User: The target is an NTF2 fold domain-containing protein from Flavobacteriia: MESPLIPKKENAIDYAENILFELYGKEKIQYEKPYQIHLICDYWIMTGTLPKGMKGGTFELVFDSWNGKILILKHGK

The starting binder is a nanobody: QVQLQESGGGLVQAGGSLRLSCAASGSTSDIAKMGWYRQAPGKQRELLASITLDDITNYADSVKDRFTISRDNAKNTVYLQINSLKPEDTAVYYCNSIVIYGYGSREDYWGQGTQVTVSS

Computed backbone of the complex, before any changes:
């Protein structure tokens, strides 16, 4: 029996952070904690938090739990 | 699968400015980030600035007061405005693009470089 490549929340956070840190910088992404992360219909959906008084936006990352395929990857300004 | 072509380099006097351009072609829809690096003879290649397809920019501390990265609305060309040039800015300037594959792996593509020479 096969299992998902990314079965648990901590696996999903590690996978997402590796991608997000490379693209946007580790410090920027860590400043956008806490993350919201949910597994819905075999997809991980992860967003950040923009602190009060900060301009711009935060990230959205959606990926398949079974194979890691990225469906959405963006960061607001 | 991505080809990058830099332009806009040349000889300029100290205190001057140049605008470097990098045109991307090929499989450009997968590009997640583009950046500018430079390498002087005998030194390591250093990151100067980067810009994501979402227009998130980052700069090396050494240049953030003088250099500005941007891209045009077509999204296939990035620019580096380099102001208040000093002789120590003399280097080959390289464009880079990063493709993130749908499974989280990455690949870097590089241009051939454009020479910037700053005379005193």
């Amino acid at each position: 029996m096969e299992s998902p490549l990314i079965p648990k929340k901590e696996n999903a956070i590690d996978y997402a952070e590796n991608i997000l840190f490379e693209l946007y910088g580790k410090e920027k992404i860590q400043y956008e904690k806490p993350y919201q992360i949910h597994l819905i219909c075999d997809y991980w959906i992860m967003t950040g938090t923009l602190p009060k008084g900060m301009k711009g936006g935060t990230f959205e990352l959606v990926f398949d739990s079974w194979n890691g395929k990225i469906l959405i990857l963006k960061h607001g300004k | 699968q991505v080809q990058l072509q830099e332009s806009g380099g040349g000889l300029v006097q100290a205190g001057g400015s140049l605008r470097l351009s990098c045109a991307a072609s090929g499989s450009t829809s997968d590009i997640a980030k583009m950046g500018w690096y430079r390498q002087a003879p005998g030194k390591q290649r250093e990151l100067l600035a980067s810009i994501t397809l979402d227009d998130i920019t980052n700069y090396a501390d050494s240049v953030k007061d003088r250099f500005t990265i941007s891209r045009d609305n077509a999204k296939n060309t990035v620019y580096l405005q380099i102001n208040s040039l000093k002789p120590e800015d003399t280097a080959v300037y390289y464009c880079n693009s990063i493709v993130i594959y749908g499974y989280g792996s990455r690949e870097d593509y590089w241009g051939q470089g454009t020479q910037v020479t700053v005379s005193s």

Where do they meet?

Model: The nanobody's CDR1 and CDR2 loops rest around the target's helical residues E22, L23 and Y24, with CDR2 extending to K74, H75 and K77. CDR3 reaches the target's Y15 and its loop from N67 to I70. Numbering is sequential along each chain. All structures and outcomes here are computed, not measured.

User: Each trial mutates the best design so far and is compared with it. Do K33E, M34S and D55G together strengthen the binder's hold?

Model: No, predicted binding gets weaker, with no reliable pose. K33 in CDR1 normally hydrogen-bonds to the backbone of target E22 and L23, D55 in CDR2 touches target K77, and M34 has no steady contact. Glutamate near E22 may be repelled, but no mutation is isolated.

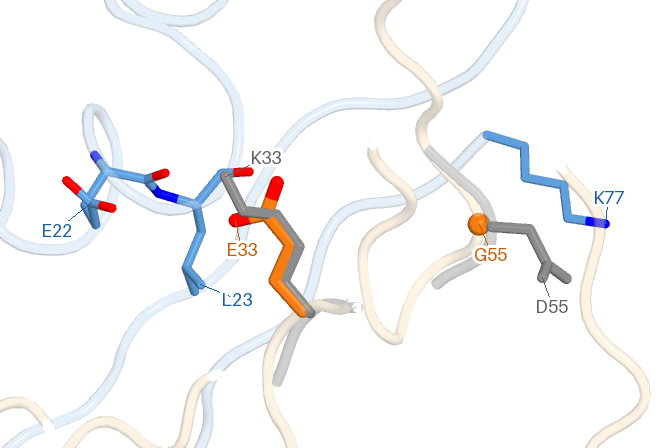
K33E and D55G near target E22, L23 and K77, with the variant overlaid on the earlier pose (old side chains gray, new orange, target blue). The close-ups each come from a single predicted structure, whose polar contacts are dashed; only those that persist from model to model count as bonds in the text.

User: How does Y103S change affinity?

Model: It probably lowers it. In CDR3, Y103 lies against target N67 and K69, and its backbone bonds to target Y15. Serine gives no dependable pose, suggesting that the ring helps seat this version of the loop.

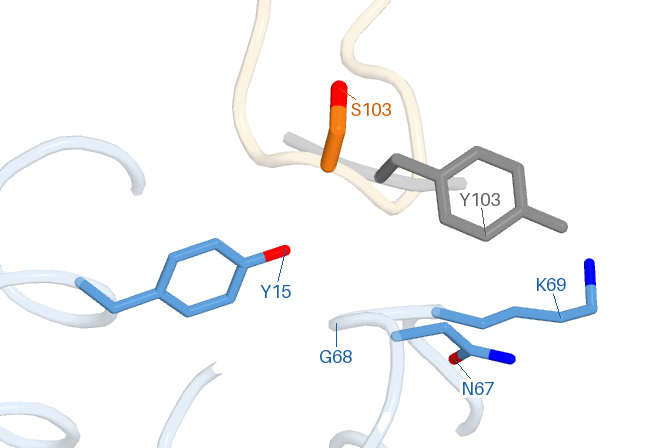
Y103S with target Y15, N67, G68 and K69.

User: How does D108H alter recognition of the target?

Model: Predicted recognition improves greatly, and the mutation is kept. D108 in CDR3 has no steady contact, whereas histidine hydrogen-bonds to target E22. Binder R106 also gains a bond to target N18, though G104 loses one to Y15. Replacing a negative charge with a hydrogen-bond donor plausibly suits the acidic E22.

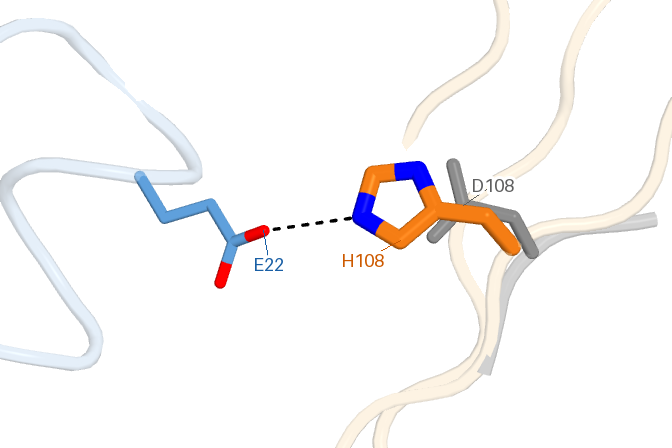
D108H with target E22.

User: True or false: A32W would favor binding.

Model: False; it is predicted to disfavor binding. Alanine in CDR1 sits against target L23, while tryptophan meets L73 instead. The large ring may not fit where the methyl group does.

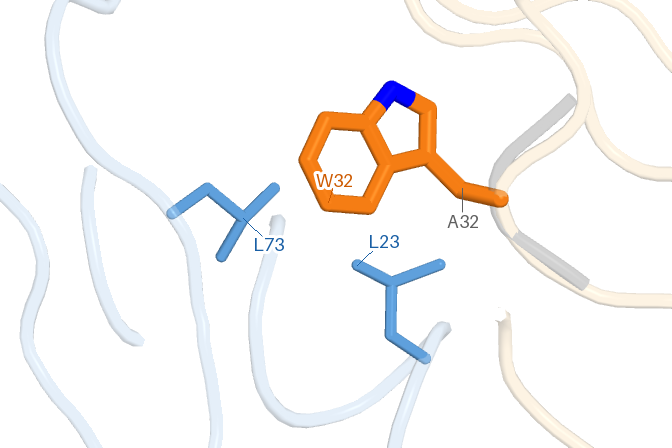
A32W with target L23 and L73.

User: Is D54S expected to enhance or reduce affinity?

Model: It is expected to reduce it sharply. D54 in CDR2 hydrogen-bonds to target Y24 and the H75 backbone, and touches K74 and H75. Serine, which yields no reliable pose, probably lacks the reach and charge for this role.

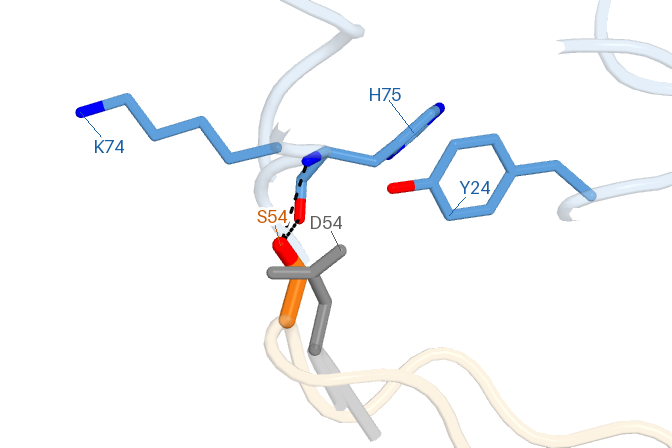
D54S with target Y24, K74 and H75.

User: Imagine a version differing only by I56R. How would its affinity compare?

Model: Predicted affinity is much lower, and the pose is uncertain. I56 in CDR2 nestles against target Y24, K28, H75 and K77. Arginine puts a positive charge between lysines, where a compact hydrophobic group seems better suited.

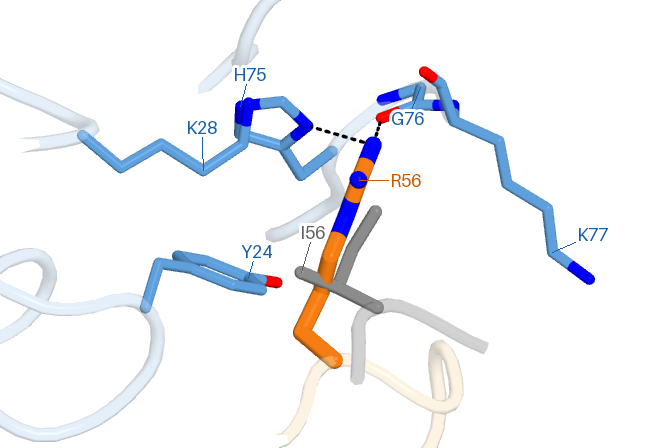
I56R with target Y24, K28, H75, G76 and K77.

User: Does A32D strengthen the hold?

Model: No, predicted binding gets far weaker, with no convincing pose. A carboxylate is probably costly against the greasy target L23. Together with tryptophan's result, this suggests a position suited to something small and nonpolar.

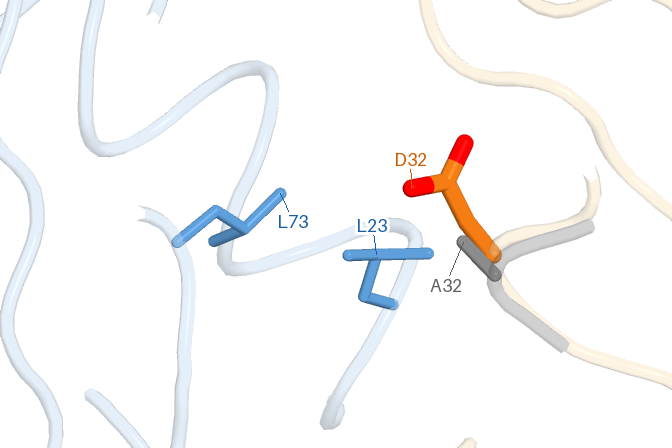
A32D near target L23 and L73, with the variant overlaid on the earlier pose.

User: How do T52P, D54F and G104R change affinity?

Model: They probably lower it greatly, and no pose is trustworthy. T52 in CDR2 normally touches target Y24, while G104 grazes target Y15, I19 and I70. Phenylalanine cannot supply D54's side-chain hydrogen bonds, a plausible cause, but the other mutations may contribute.

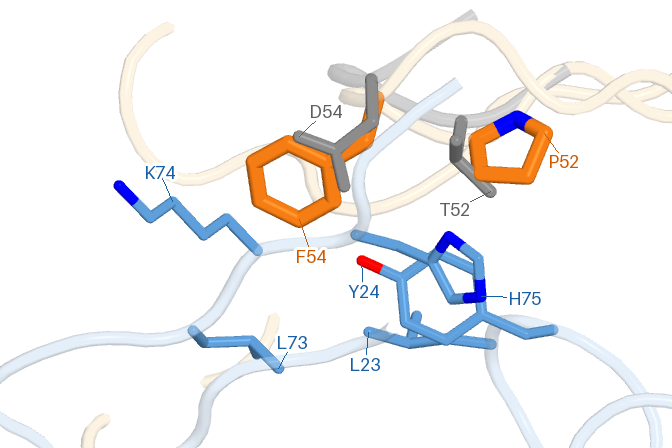
D54F and T52P near target L23, Y24, L73, K74 and H75, with the variant overlaid on the earlier pose.

User: How do M34I, I56V and R106G alter recognition?

Model: Predicted recognition worsens greatly. Glycine gives up R106's salt bridge to target E22 and its bond to N18. The shorter V56 keeps target Y24 but loses K28, H75 and K77, while position 34 still has no steady contact. Either loss could matter.

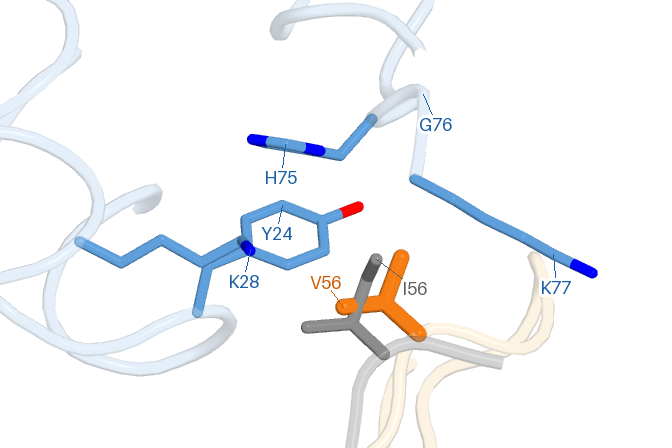
I56V with target Y24, K28, H75, G76 and K77.

User: True or false: Y103L would favor binding.

Model: False; the prediction is that it disfavors binding. Leucine keeps target N67 but loses K69, and the backbone bond to Y15 passes to binder G104. Binder G102 also loses its backbone bond to target I70, so the loop seems to settle differently without the ring.

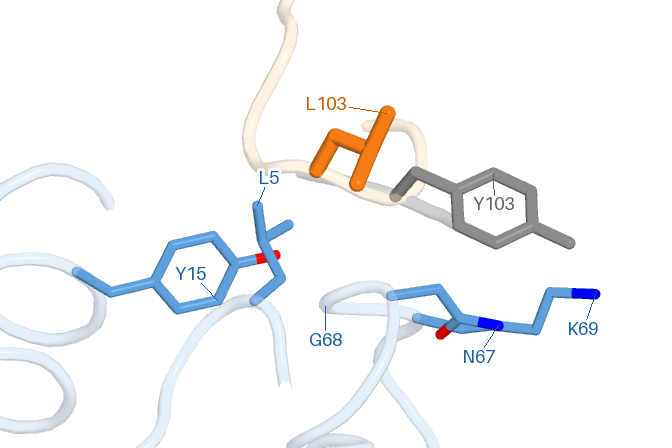
Y103L with target L5, Y15, N67, G68 and K69.

User: Are D54E and G102T expected to enhance or reduce affinity?

Model: They are expected to enhance it, and both carry forward. E54 preserves the bonds to target Y24 and H75 and adds packing against Y24. T102 in CDR3 keeps the backbone bond to target I70 and now touches K69. Binder I100 and R106 also reach target L73 and I19, respectively. The fit looks closer, but neither mutation can take sole credit.

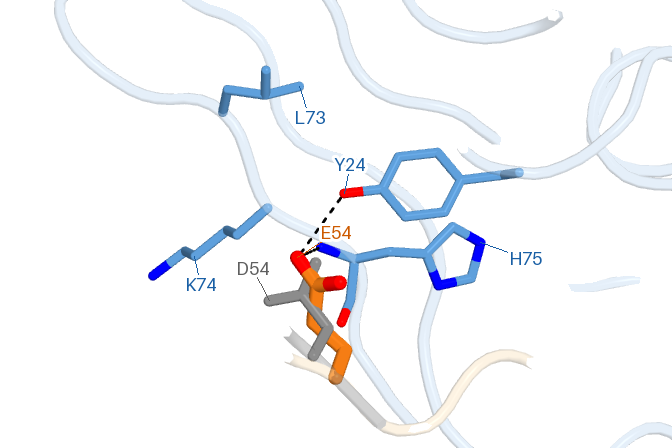
D54E with target Y24, L73, K74 and H75.

User: Imagine adding K33H, I56T and Y103E. How would affinity compare?

Model: It is predicted to be much lower, with no reliable pose. Histidine may not reach the target backbone as K33 does, threonine makes the contact with target Y24 more polar, and glutamate removes the ring beside target N67 and K69. Their effects cannot be separated.

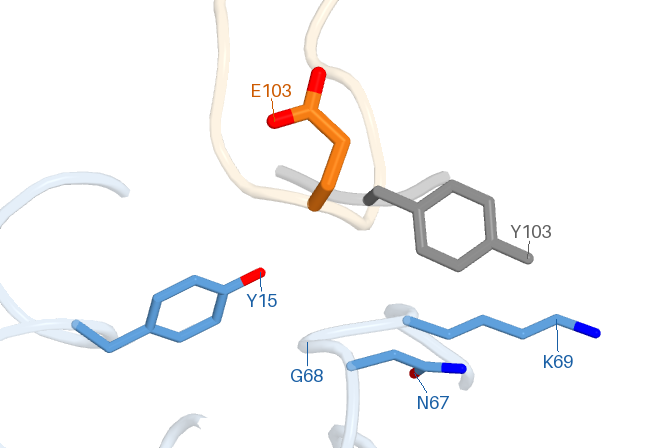
Y103E near target Y15, N67, G68 and K69, with the variant overlaid on the earlier pose.

User: Does I98L strengthen the hold?

Model: Yes, it strengthens predicted binding and is kept. This CDR3 isoleucine touches target E22, while leucine touches both E22 and L23. Branching farther from the backbone may bring its methyl groups closer to the helix.

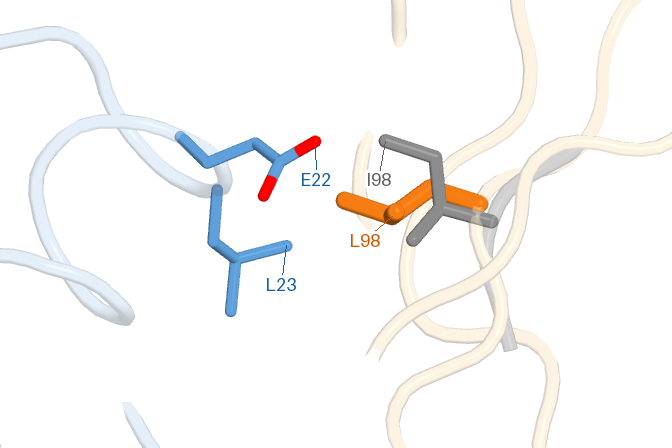
I98L with target E22 and L23.

User: How do I100L and G104S change affinity?

Model: They probably lower it greatly. L100 keeps target L23 but loses L73, and S104 lacks even glycine's glancing contacts. Binder K33 loses its bond to target L23, L98 its packing there, and T102 its bond to I70. Either mutation might be shifting CDR3.

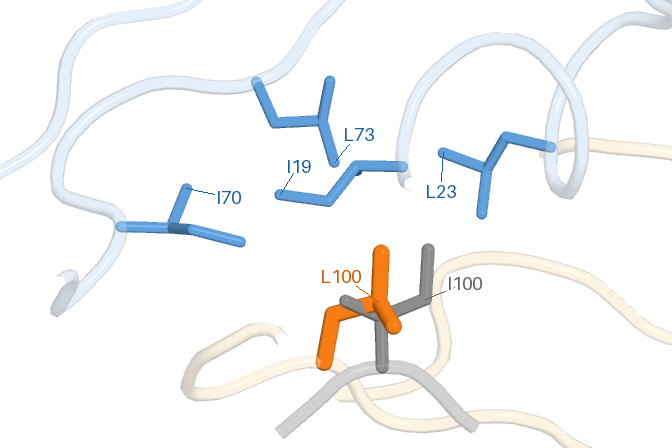
I100L with target I19, L23, I70 and L73.

User: How does G104I alter recognition?

Model: Predicted recognition worsens greatly. Glycine brushes target Y15, I19, G68 and I70, but isoleucine finds no steady partner. Binder K33, L98 and T102 suffer the same losses as in the previous trial, although T52 gains target L23 and Y103 packs against Y15. With its present neighbours, position 104 seems unable to accommodate the bulk.

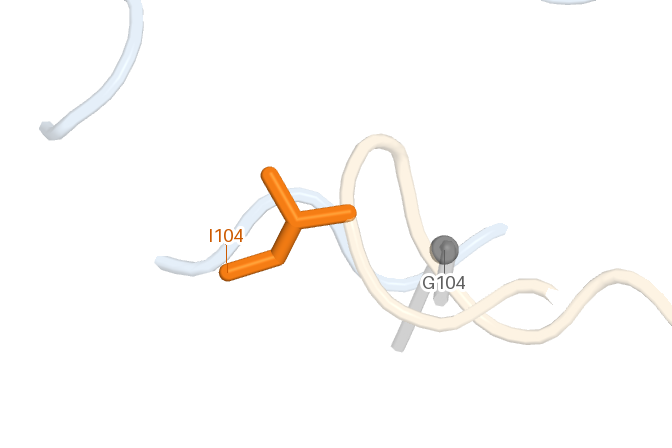
G104I, with the old binder overlaid on the new pose and no target residue close enough to draw.

User: True or false: L98P would favor binding.

Model: False; it is predicted to disfavor binding strongly. Proline loses target L23 and only skims E22, and binder K33 loses its bond to the L23 backbone. Proline's short reach and constrained backbone may both unsettle the base of CDR3.

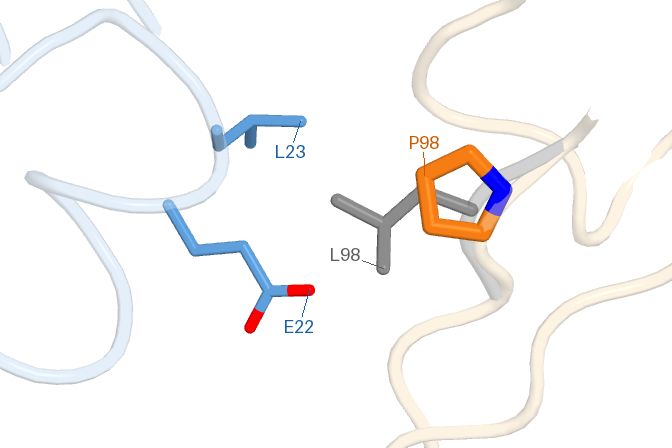
L98P with target E22 and L23.

User: Are E54D, Y103A and G104I expected to enhance or reduce affinity?

Model: They are expected to enhance it, and all three are kept. A103 trades tyrosine's contacts for packing against target F63 and G68, plus a backbone bond to G68. I104 now lies against the hydrophobic target residues L5, I6 and Y15. D54 retains the bonds to target Y24 and H75, though binder L98 loses its contact with L23.

Since G104I alone fares badly, its effect depends on context. Removing the neighbouring ring plausibly lets the loop reposition, but a contribution from E54D cannot be excluded.

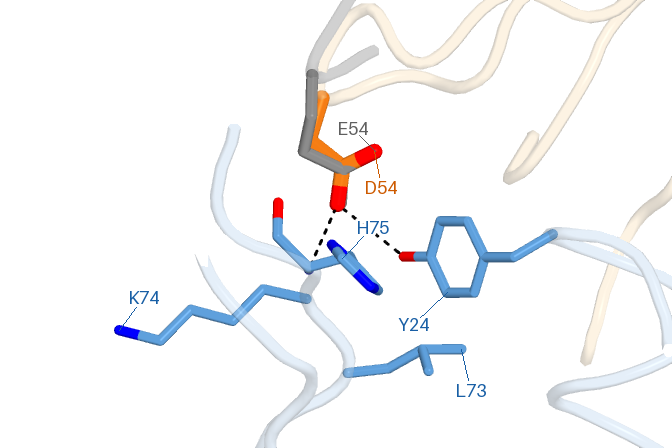
E54D with target Y24, L73, K74 and H75.

User: Imagine a version differing only by D30G. How would its affinity compare?

Model: Predicted affinity is roughly unchanged, and the mutation is not kept. Neither residue at this CDR1 position makes steady contact. Target L23 merely exchanges a contact with binder T52 for one with I100.

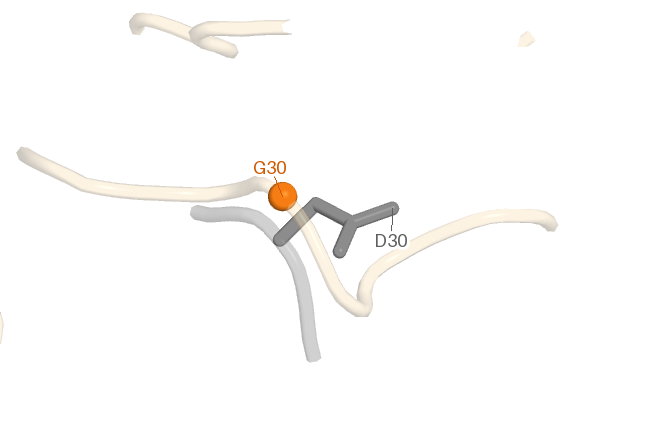
D30G, with no target residue close enough to draw.

User: Which design comes out best overall?

Model: The one combining I98L, G102T, Y103A, G104I and D108H: QVQLQESGGGLVQAGGSLRLSCAASGSTSDIAKMGWYRQAPGKQRELLASITLDDITNYADSVKDRFTISRDNAKNTVYLQINSLKPEDTAVYYCNSLVIYTAISREHYWGQGTQVTVSS

Its modelled interface is confident, and it is predicted to bind far better than the starting design.

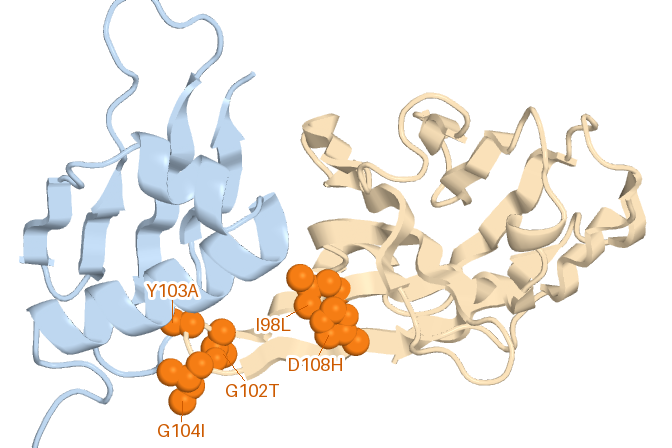
The whole final complex, with the target pale blue, the binder pale orange and side chains that differ from the start as orange spheres.

User: What does this target want from a binder?

Model: The predictions favor positive or hydrogen-bond-donating groups around target E22, supplied by binder K33, R106 and H108. Nearby, they favor a small nonpolar residue at binder position 32 and leucine at 98. Target Y24 and H75 suit an aspartate or glutamate at 54, flanked by T52 and the hydrophobic I56, while binder D55 forms a salt bridge with target K77.

At the tip of CDR3, they favor T102, a small A103 and a hydrophobic I104 in combination, covering target G68, F63, L5, I6 and Y15. They disfavor bulk or negative charge at 32, serine at 54, arginine at 56 and proline at 98. Changing 103 or 104 alone also fares poorly in every case tried, so these neighbours are best considered together.